Residue replacements in a minibinder against 7,8-dihydroneopterin aldolase

The starting design is an 87-residue minibinder that lays the face of a beta sheet, plus one loop, against 7,8-dihydroneopterin aldolase from Selenomonas. All structures here are computed, and every binding outcome is inferred from them, not measured.

Target sequence: MDRIFLRGMTFSSCHGVLAHERDIPQRFIVDAELLLDLRAAAARDDLAATVNYAEVYEIVRAVAEGTPKRLIEAVAGEIAARTLAAFPRVCAVRIAVHKPEAPMRGLFSDVGVSITRHRGK

Starting binder: MNVERIRRVAERVLAELGVREYKLGVDQLGEDYWIIIILIGDAYLQLFFNDGRLRRNPQLKSPDPAINRLFRRIFRRIKIELARAAQ

The predicted pose of the binder on its target:
């Protein structure tokens, strides 16, 4: 199965549950992978046989910069749901949301969630 | 120690160092455990205060060396002031 990917999409947003998170934006980094069959697009240079990654970016941006959510799981889930709804060719998506400035005890280089959603599941 | 006292310490340090534009957040994460957030421009300083000790998240660095030097000064000054307040 082939894939289209967008990696490192960076946004400044107020997702989170703590008081400072509501008022002080922090970085969120989104990766998206769309699983689909690209053989027709590759063989015939056919724009109708693929997915425009600029449109995928706008879905991600609309959610990441939209109404703040408490959980990055909810951010990732909504991106996945909207992506599958928008592109019938896509059979599955993987969405990762990174929150490197997460307010938690300990030292870490990164923290986040990665979800996979299949069409019909 | 409480959120307001920690906030006042951070505000005083920022004023003494001449930092005029910033956003400051202080939250309690648990018993005797607080986070201090200082945003200057798009650069983010994250400090954790627990059991009288202040630690900095070393993974959050600016590509601007002047900002990193300022953050080190802020960290050191807040560390001193919080240690004094804990005694």
């Amino acid at each position: 199965m082939d894939r289209i990917f967008l990696r490192g999409m960076t946004f400044s947003s107020c997702h989170g549950v703590l008081a400072h998170e509501r008022d002080i934006p922090q970085r969120f980094i989104v990766d998206a992978e769309l699983l689909l069959d690209l053989r027709a697009a590759a063989a015939r240079d056919d724009l109708a046989a693929t997915v425009n990654y600029a449109e995928v970016y706008e879905i991600v941006r609309a959610v990441a910069e939209g109404t703040p959510k408490r959980l990055i799981e909810a951010v990732a889930g909504e991106i996945a749901a909207r992506t599958l709804a928008a592109f019938p060719r896509v059979c599955a998506v993987r969405i990762a949301v990174h929150k490197p400035e997460a307010p938690m005890r300990g030292l870490f280089s990164d923290v986040g969630v990665s979800i996979t959603r299949h069409r019909g599941k | 120690m409480n959120v307001e006292r920690i906030r006042r310490v951070a505000e005083r340090v920022l004023a003494e160092l001449g930092v005029r534009e910033y956003k400051l957040g202080v939250d309690q994460l648990g018993e005797d455990y607080w986070i201090i957030i200082i945003l200057i421009g798009d650069a983010y300083l994250q400090l954790f205060f627990n059991d009288g000790r202040l630690r900095r998240n070393p993974q959050l660095k600016s590509p601007d060396p002047a900002i990193n030097r300022l953050f080190r000064r802020i960290f050191r000054r807040i560390k001193i002031e919080l240690a004094r307040a804990a005694q």

The binder covers two stretches of the target. Its Lys23, Asp27, Ile37 and Leu39 meet the stretch from Leu18 to Gln26, while its Tyr33, Ile35, Gln46, Phe48 and loop residues 58 to 60 meet the one from Glu101 to Ser109. Binder Tyr44 touches both. Each round is compared with the best design so far, called the parent sequence.

Round 1 makes the replacement Tyr44→Met on the third strand, and predicted binding is stronger. Methionine lies against target Gln26 and Glu101 just as tyrosine did, while binder Leu29 picks up target Leu18 and binder Leu39 picks up target Pro25. A slimmer, more flexible side chain may let the sheet settle closer. Met44 is carried forward.

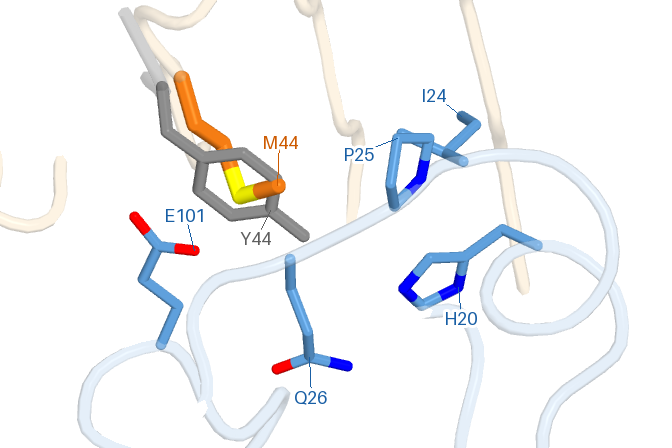
Tyr44→Met, with the old side chain in gray, the new one in orange and target residues, including Gln26 and Glu101, in blue. Each close-up shows one of several predicted models, with close polar atoms joined by dashes; a bond that most other predictions lack is treated as absent in the text.

Round 2 combines Leu29→Lys, Tyr33→Arg and Leu60→Phe, which together are predicted to destabilize the complex. The original residues rest on target Leu18, Arg105 and Glu101, respectively, but the variant cannot be placed reliably. Extra positive charge near Arg105 could be unfavorable, though the three effects cannot be separated. The parent sequence stands.

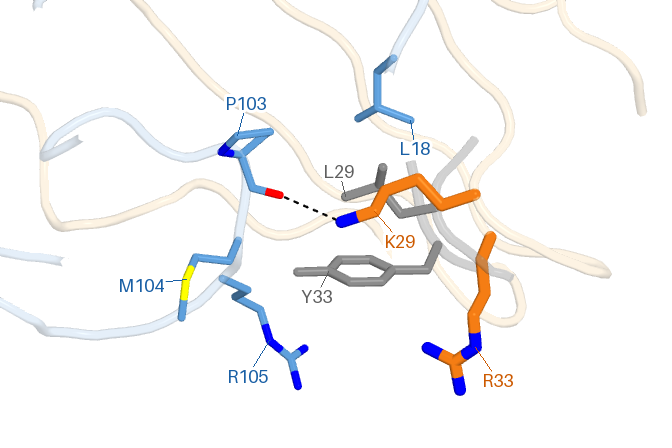
Leu29→Lys and Tyr33→Arg, with target Leu18, Pro103, Met104 and Arg105.

Round 3 tries Phe48→Trp on the third strand, and computed binding holds about level. Phenylalanine only grazes target Met104, whereas the larger indole reaches target Leu107. That contact brings no clear advantage, so Phe48 stays.

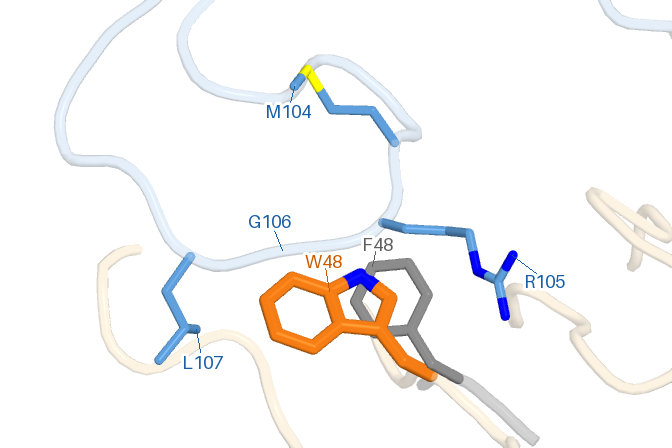
Phe48→Trp beside target Met104 through Leu107.

In round 4, Gly25→Ser on the first strand is predicted to diminish binding sharply. Glycine sits at the edge of contact with target His20 and Ile24, and with serine no dependable arrangement emerges. The likely reason is that these residues need the space that glycine, having no side chain, leaves above the sheet. Gly25 is retained.

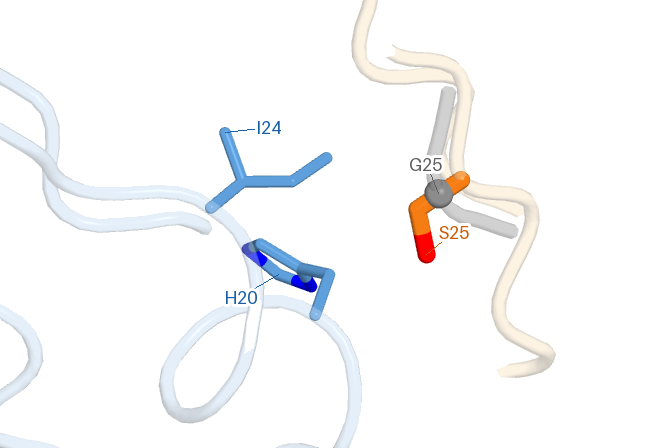
Gly25→Ser near target His20 and Ile24.

Round 5 brings Leu29→Gln, Leu39→Gly and Asn50→Asp, and predicted binding is much weaker. In the parent sequence, Leu29 covers target Leu18, Leu39 covers target Ile24 and Pro25, and Asn50 hydrogen-bonds to target Arg105. The variant's position is uncertain. Losing two hydrophobic side chains is a plausible cause, but no single replacement can be blamed, and none is kept.

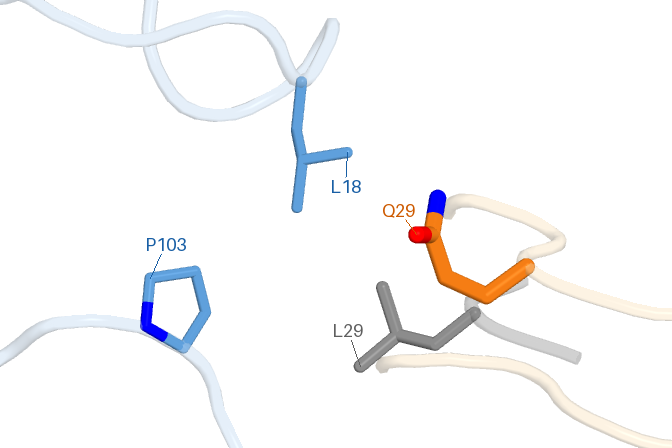
Leu29→Gln with target Leu18 and Pro103.

Round 6, Leu29→Pro on the first strand, leaves predicted binding essentially unchanged. Proline keeps only a faint touch on target Leu18, while binder Phe48 gains target Arg105 and binder Gln59 meets target Phe108 and hydrogen-bonds to its backbone. The loss and gains may cancel, and leucine remains.

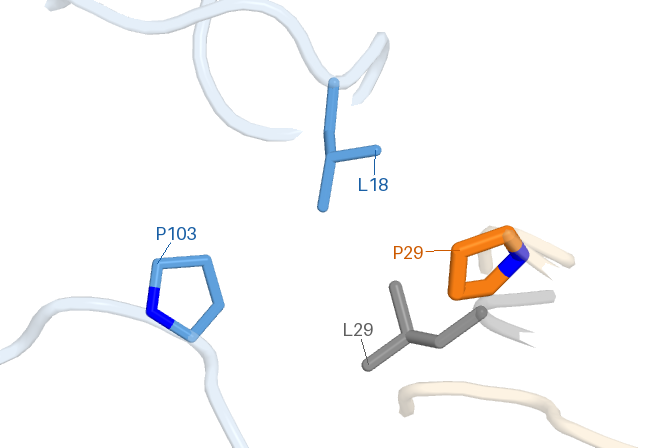
Leu29→Pro with target Leu18 and Pro103.

With Asp27→Glu in round 7, computed binding scarcely moves. Aspartate on the first strand hydrogen-bonds to both the side chain and backbone of target His20. The longer glutamate keeps those bonds, adds one to the backbone of target Ala19, and leans on Leu18 and Ala19. Its extra flexibility may offset the extra reach, and Asp27 stays.

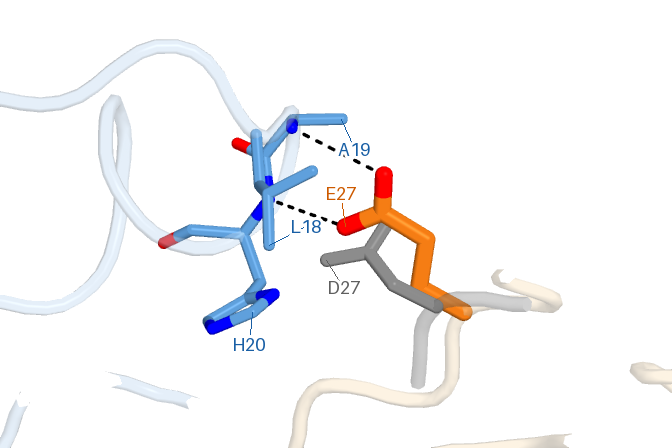
Asp27→Glu beside target Leu18, Ala19 and His20.

Round 8 introduces Gln46→Arg on the third strand, which is predicted to destabilize the complex severely. Glutamine hydrogen-bonds to the backbone of target Glu101, and the arginine variant has no trustworthy placement. A long, charged side chain probably fits poorly where a neutral amide meets the backbone. The replacement is dropped.

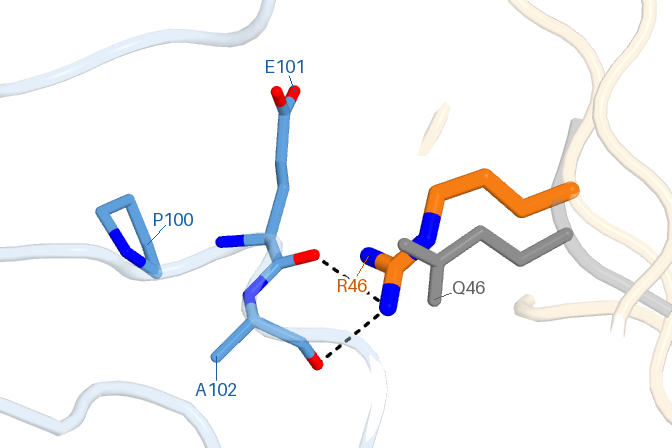
Gln46→Arg near target Pro100, Glu101 and Ala102.

Round 9 groups Gly25→Ala, Asp27→His and Gln59→Glu, and computed binding goes down steeply. The complex is too uncertain to read new contacts from. Alanine could crowd target His20 and Ile24, as suspected for serine, and histidine removes the carboxylate that holds His20. Binder Gln59 had only brushed target Phe108. The causes remain entangled, and the parent sequence is unchanged.

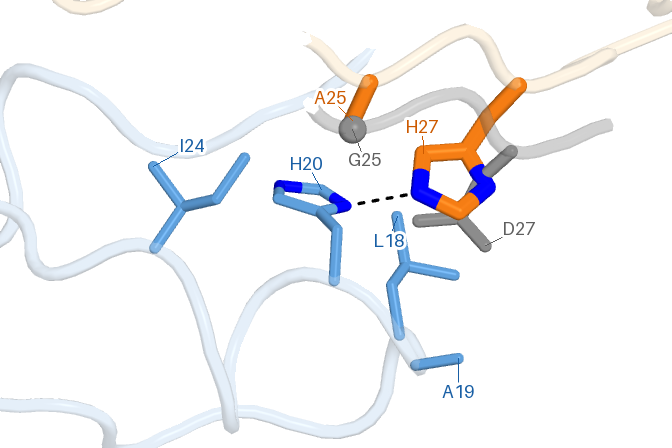
Asp27→His and Gly25→Ala, with target Leu18, Ala19, His20 and Ile24.

In round 10, the loop replacement Pro58→Thr makes little difference to predicted binding. Proline rests against target Leu107, while threonine finds no lasting partner and binder Phe48 gains target Arg105. The proline contact seems dispensable, but threonine is not adopted.

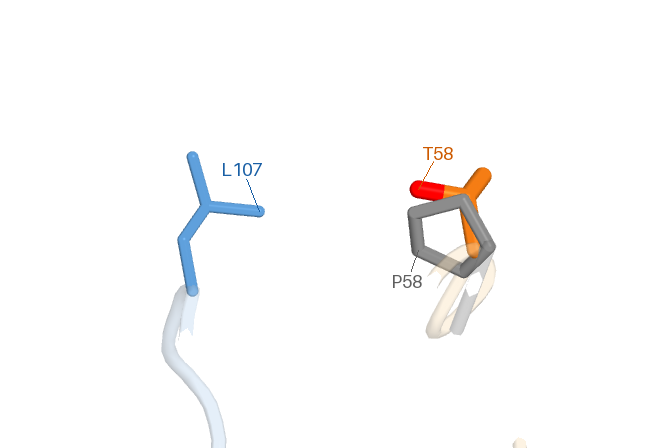
Pro58→Thr with target Leu107.

Round 11 tests Phe48→Leu, which is predicted to boost binding. In place of a glancing contact with target Met104, leucine nestles against Gly106 and Leu107. Binder Asn57 also reaches Leu107, and binder Leu29 shifts from target Leu18 to Arg105. Since tryptophan touched Leu107 without benefit, the smaller, branched shape may be what suits this loop. Leu48 enters the parent sequence.

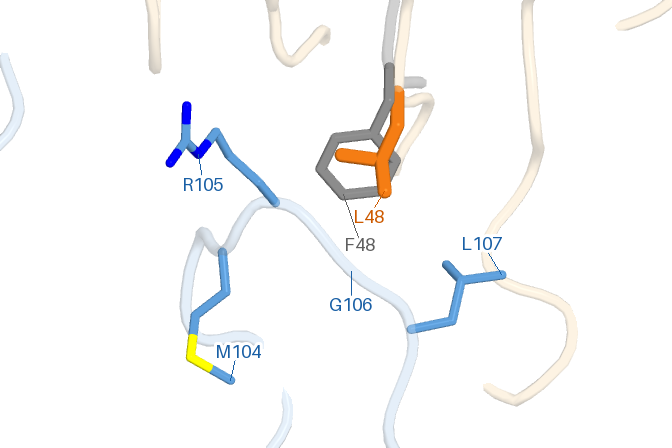
Phe48→Leu beside target Met104 through Leu107.

Round 12 applies Asp27→Ser, Tyr33→Glu and Leu48→Tyr, and predicted binding is weaker. Serine preserves the hydrogen bonds to target His20, and glutamate forms a salt bridge with target Arg105. Tyr48, however, leaves target Gly106 and Leu107 for Arg105, binder Asn57 loses Leu107, and binder Leu29 returns to target Leu18. The new charge pair apparently cannot pay for the other changes, and the set is discarded.

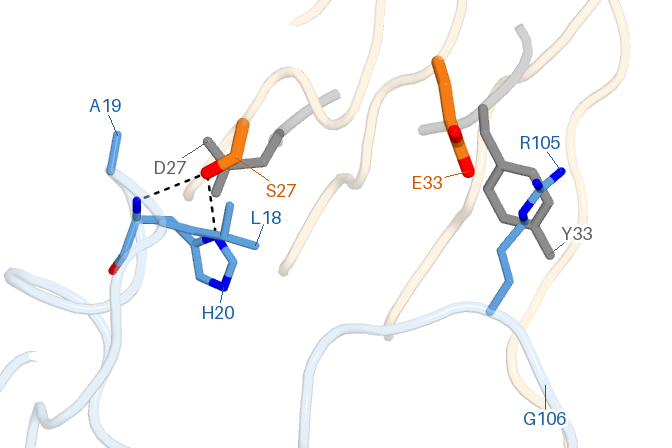
Asp27→Ser and Tyr33→Glu, with target residues including His20 and Arg105.

Computed binding goes down in round 13, with Arg55→Tyr on the fourth strand. Arginine only skims target Leu107, and tyrosine makes no consistent contact. So small a difference does not explain the result. The parent sequence keeps arginine.

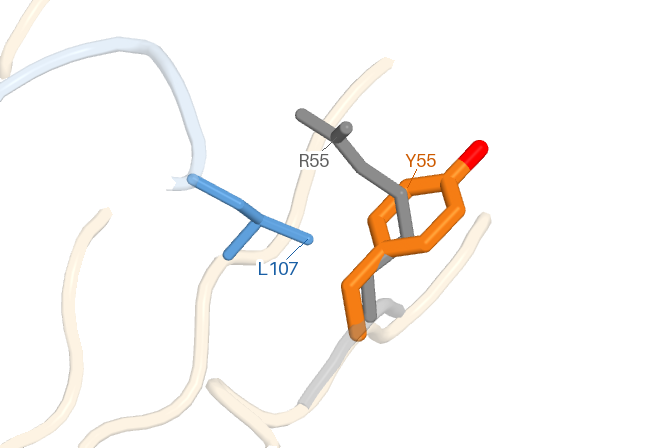
Arg55→Tyr with target Leu107.

Round 14 makes Tyr33→Gln on the second strand, and predicted binding is far weaker. Glutamine still touches target Arg105, but binder Leu48 loses target Gly106. An aromatic ring offers arginine a broad face for stacking and cation–pi attraction, which an amide probably cannot match. Tyrosine stays.

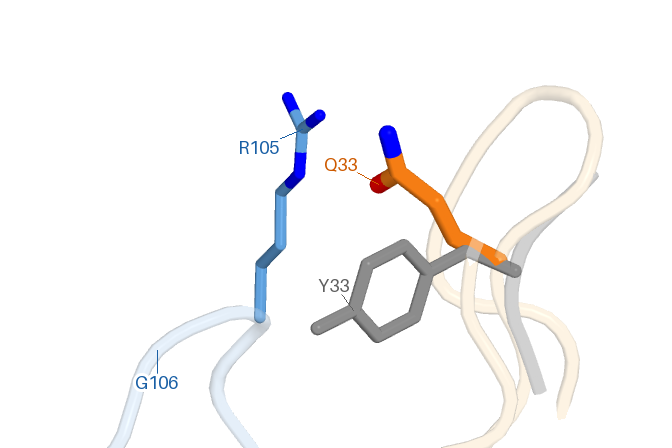
Tyr33→Gln near target Arg105 and Gly106.

Round 15 puts Tyr33→Arg at the same position and is predicted to diminish binding greatly. The new arginine hardly reaches target Arg105, binder Leu29 trades target Met104 and Arg105 for Leu18, and binder Leu48 loses Gly106, although binder Gln59 gains target Phe108. Charge repulsion may compound the loss of the ring, and this replacement is also set aside.

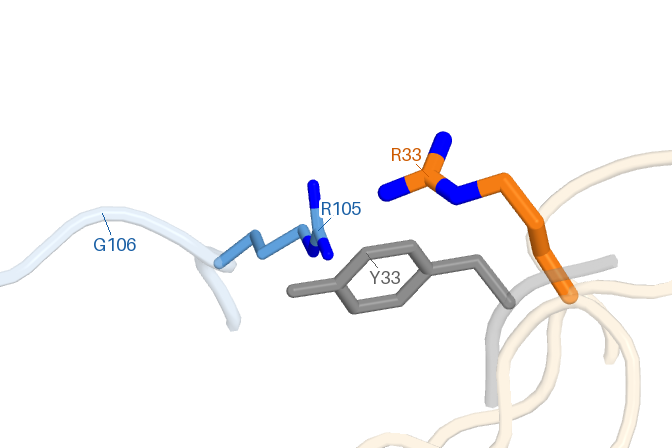
Tyr33→Arg near target Arg105 and Gly106.

Round 16, Lys23→Leu on the first strand, is roughly neutral for computed binding. Both side chains lie against target Ile24, suggesting that lysine's hydrocarbon stem already does the job. Lys23 remains.

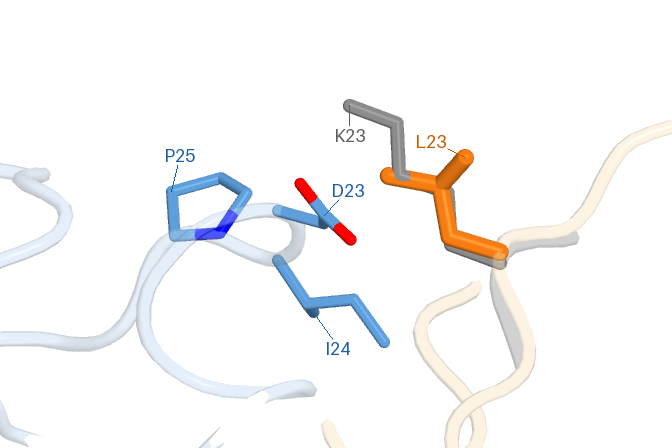
Lys23→Leu beside target Asp23, Ile24 and Pro25.

Round 17 combines Ile37→Val, Leu48→Phe and Arg55→Tyr, which are predicted to stabilize the complex. On the second strand, valine keeps isoleucine's contacts with target His20 and Ile24. Position 48 moves from target Gly106 and Leu107 to Pro103, Met104 and Arg105, and Tyr55 now lies against Arg105, which binder Tyr33 releases. Binder Leu29 returns to target Leu18, binder Ile35 gains His20, and binder Gln59 bonds to the backbone of target Phe108.

Phe48 and Tyr55 each lost an earlier one-to-one comparison, so their value seems to depend on their neighbors. The smaller valine may let the sheet reseat, but it is never tested alone. All three are carried forward.

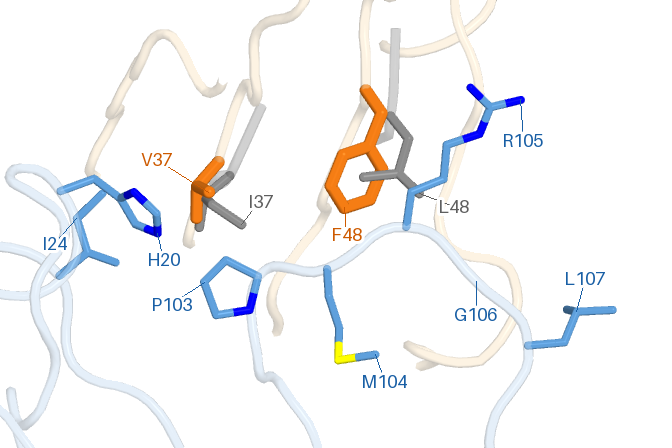
Leu48→Phe and Ile37→Val, with target His20, Ile24 and Pro103 through Leu107.

In round 18, the loop takes Gln59→Arg, and computed binding goes up. Glutamine touched target Phe108 and bonded to its backbone. Arginine instead hydrogen-bonds to the backbone at target Ala102, Met104 and Gly106 while lying along Leu107 and Phe108, and binder Tyr33 regains target Arg105. A guanidinium group can donate to several carbonyl oxygens at once, which probably suits this target loop. Arg59 is kept.

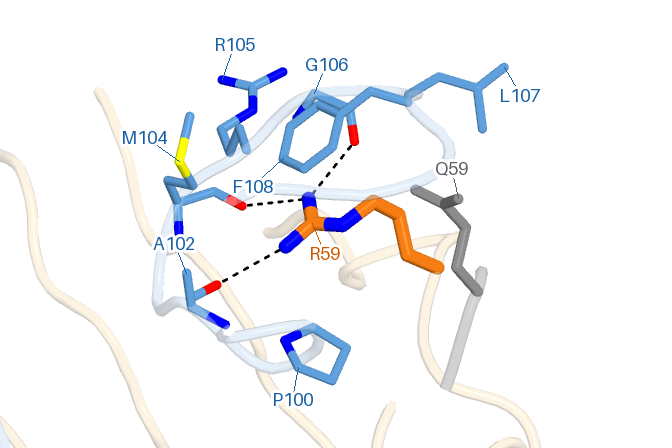
Gln59→Arg with target residues including Ala102, Met104, Gly106 and Phe108.

The best design overall carries Ile37→Val, Tyr44→Met, Arg55→Tyr and Gln59→Arg, with position 48 back at phenylalanine. Its interface is modelled with confidence, and its predicted binding is much stronger than that of the starting design.

Final binder: MNVERIRRVAERVLAELGVREYKLGVDQLGEDYWIIVILIGDAMLQLFFNDGRLYRNPRLKSPDPAINRLFRRIFRRIKIELARAAQ

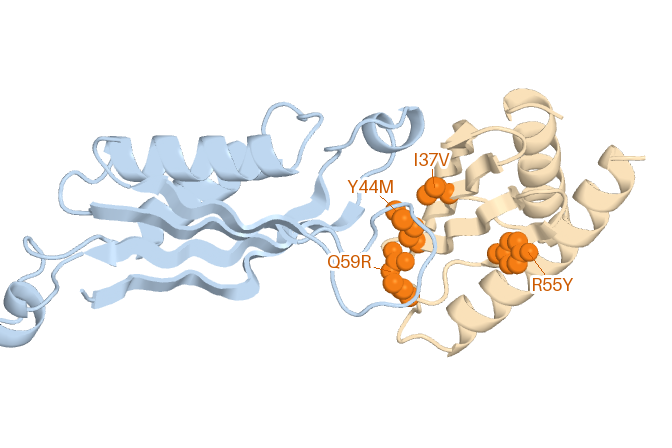
The final complex, with the target in pale blue, the binder in pale orange and side chains that differ from the start as orange spheres.

Around target His20 and Ile24, the predictions favor a close-fitting binder sheet: glycine at 25, a hydrogen-bond acceptor such as aspartate or glutamate at 27, and aliphatic side chains at 35, 37 and 39. Along the target loop from Glu101 to Phe108, they favor flexible methionine at 44, a neutral amide at 46 and arginine at 59, the latter two bonding to backbone. Target Arg105 is best met by tyrosine at 33, joined by Phe48 and Tyr55 when those come together with Val37. Binder positions 23, 29 and 58 each tolerate some change. The predictions argue against adding a side chain at 25, putting arginine at 46 or giving up the ring at 33.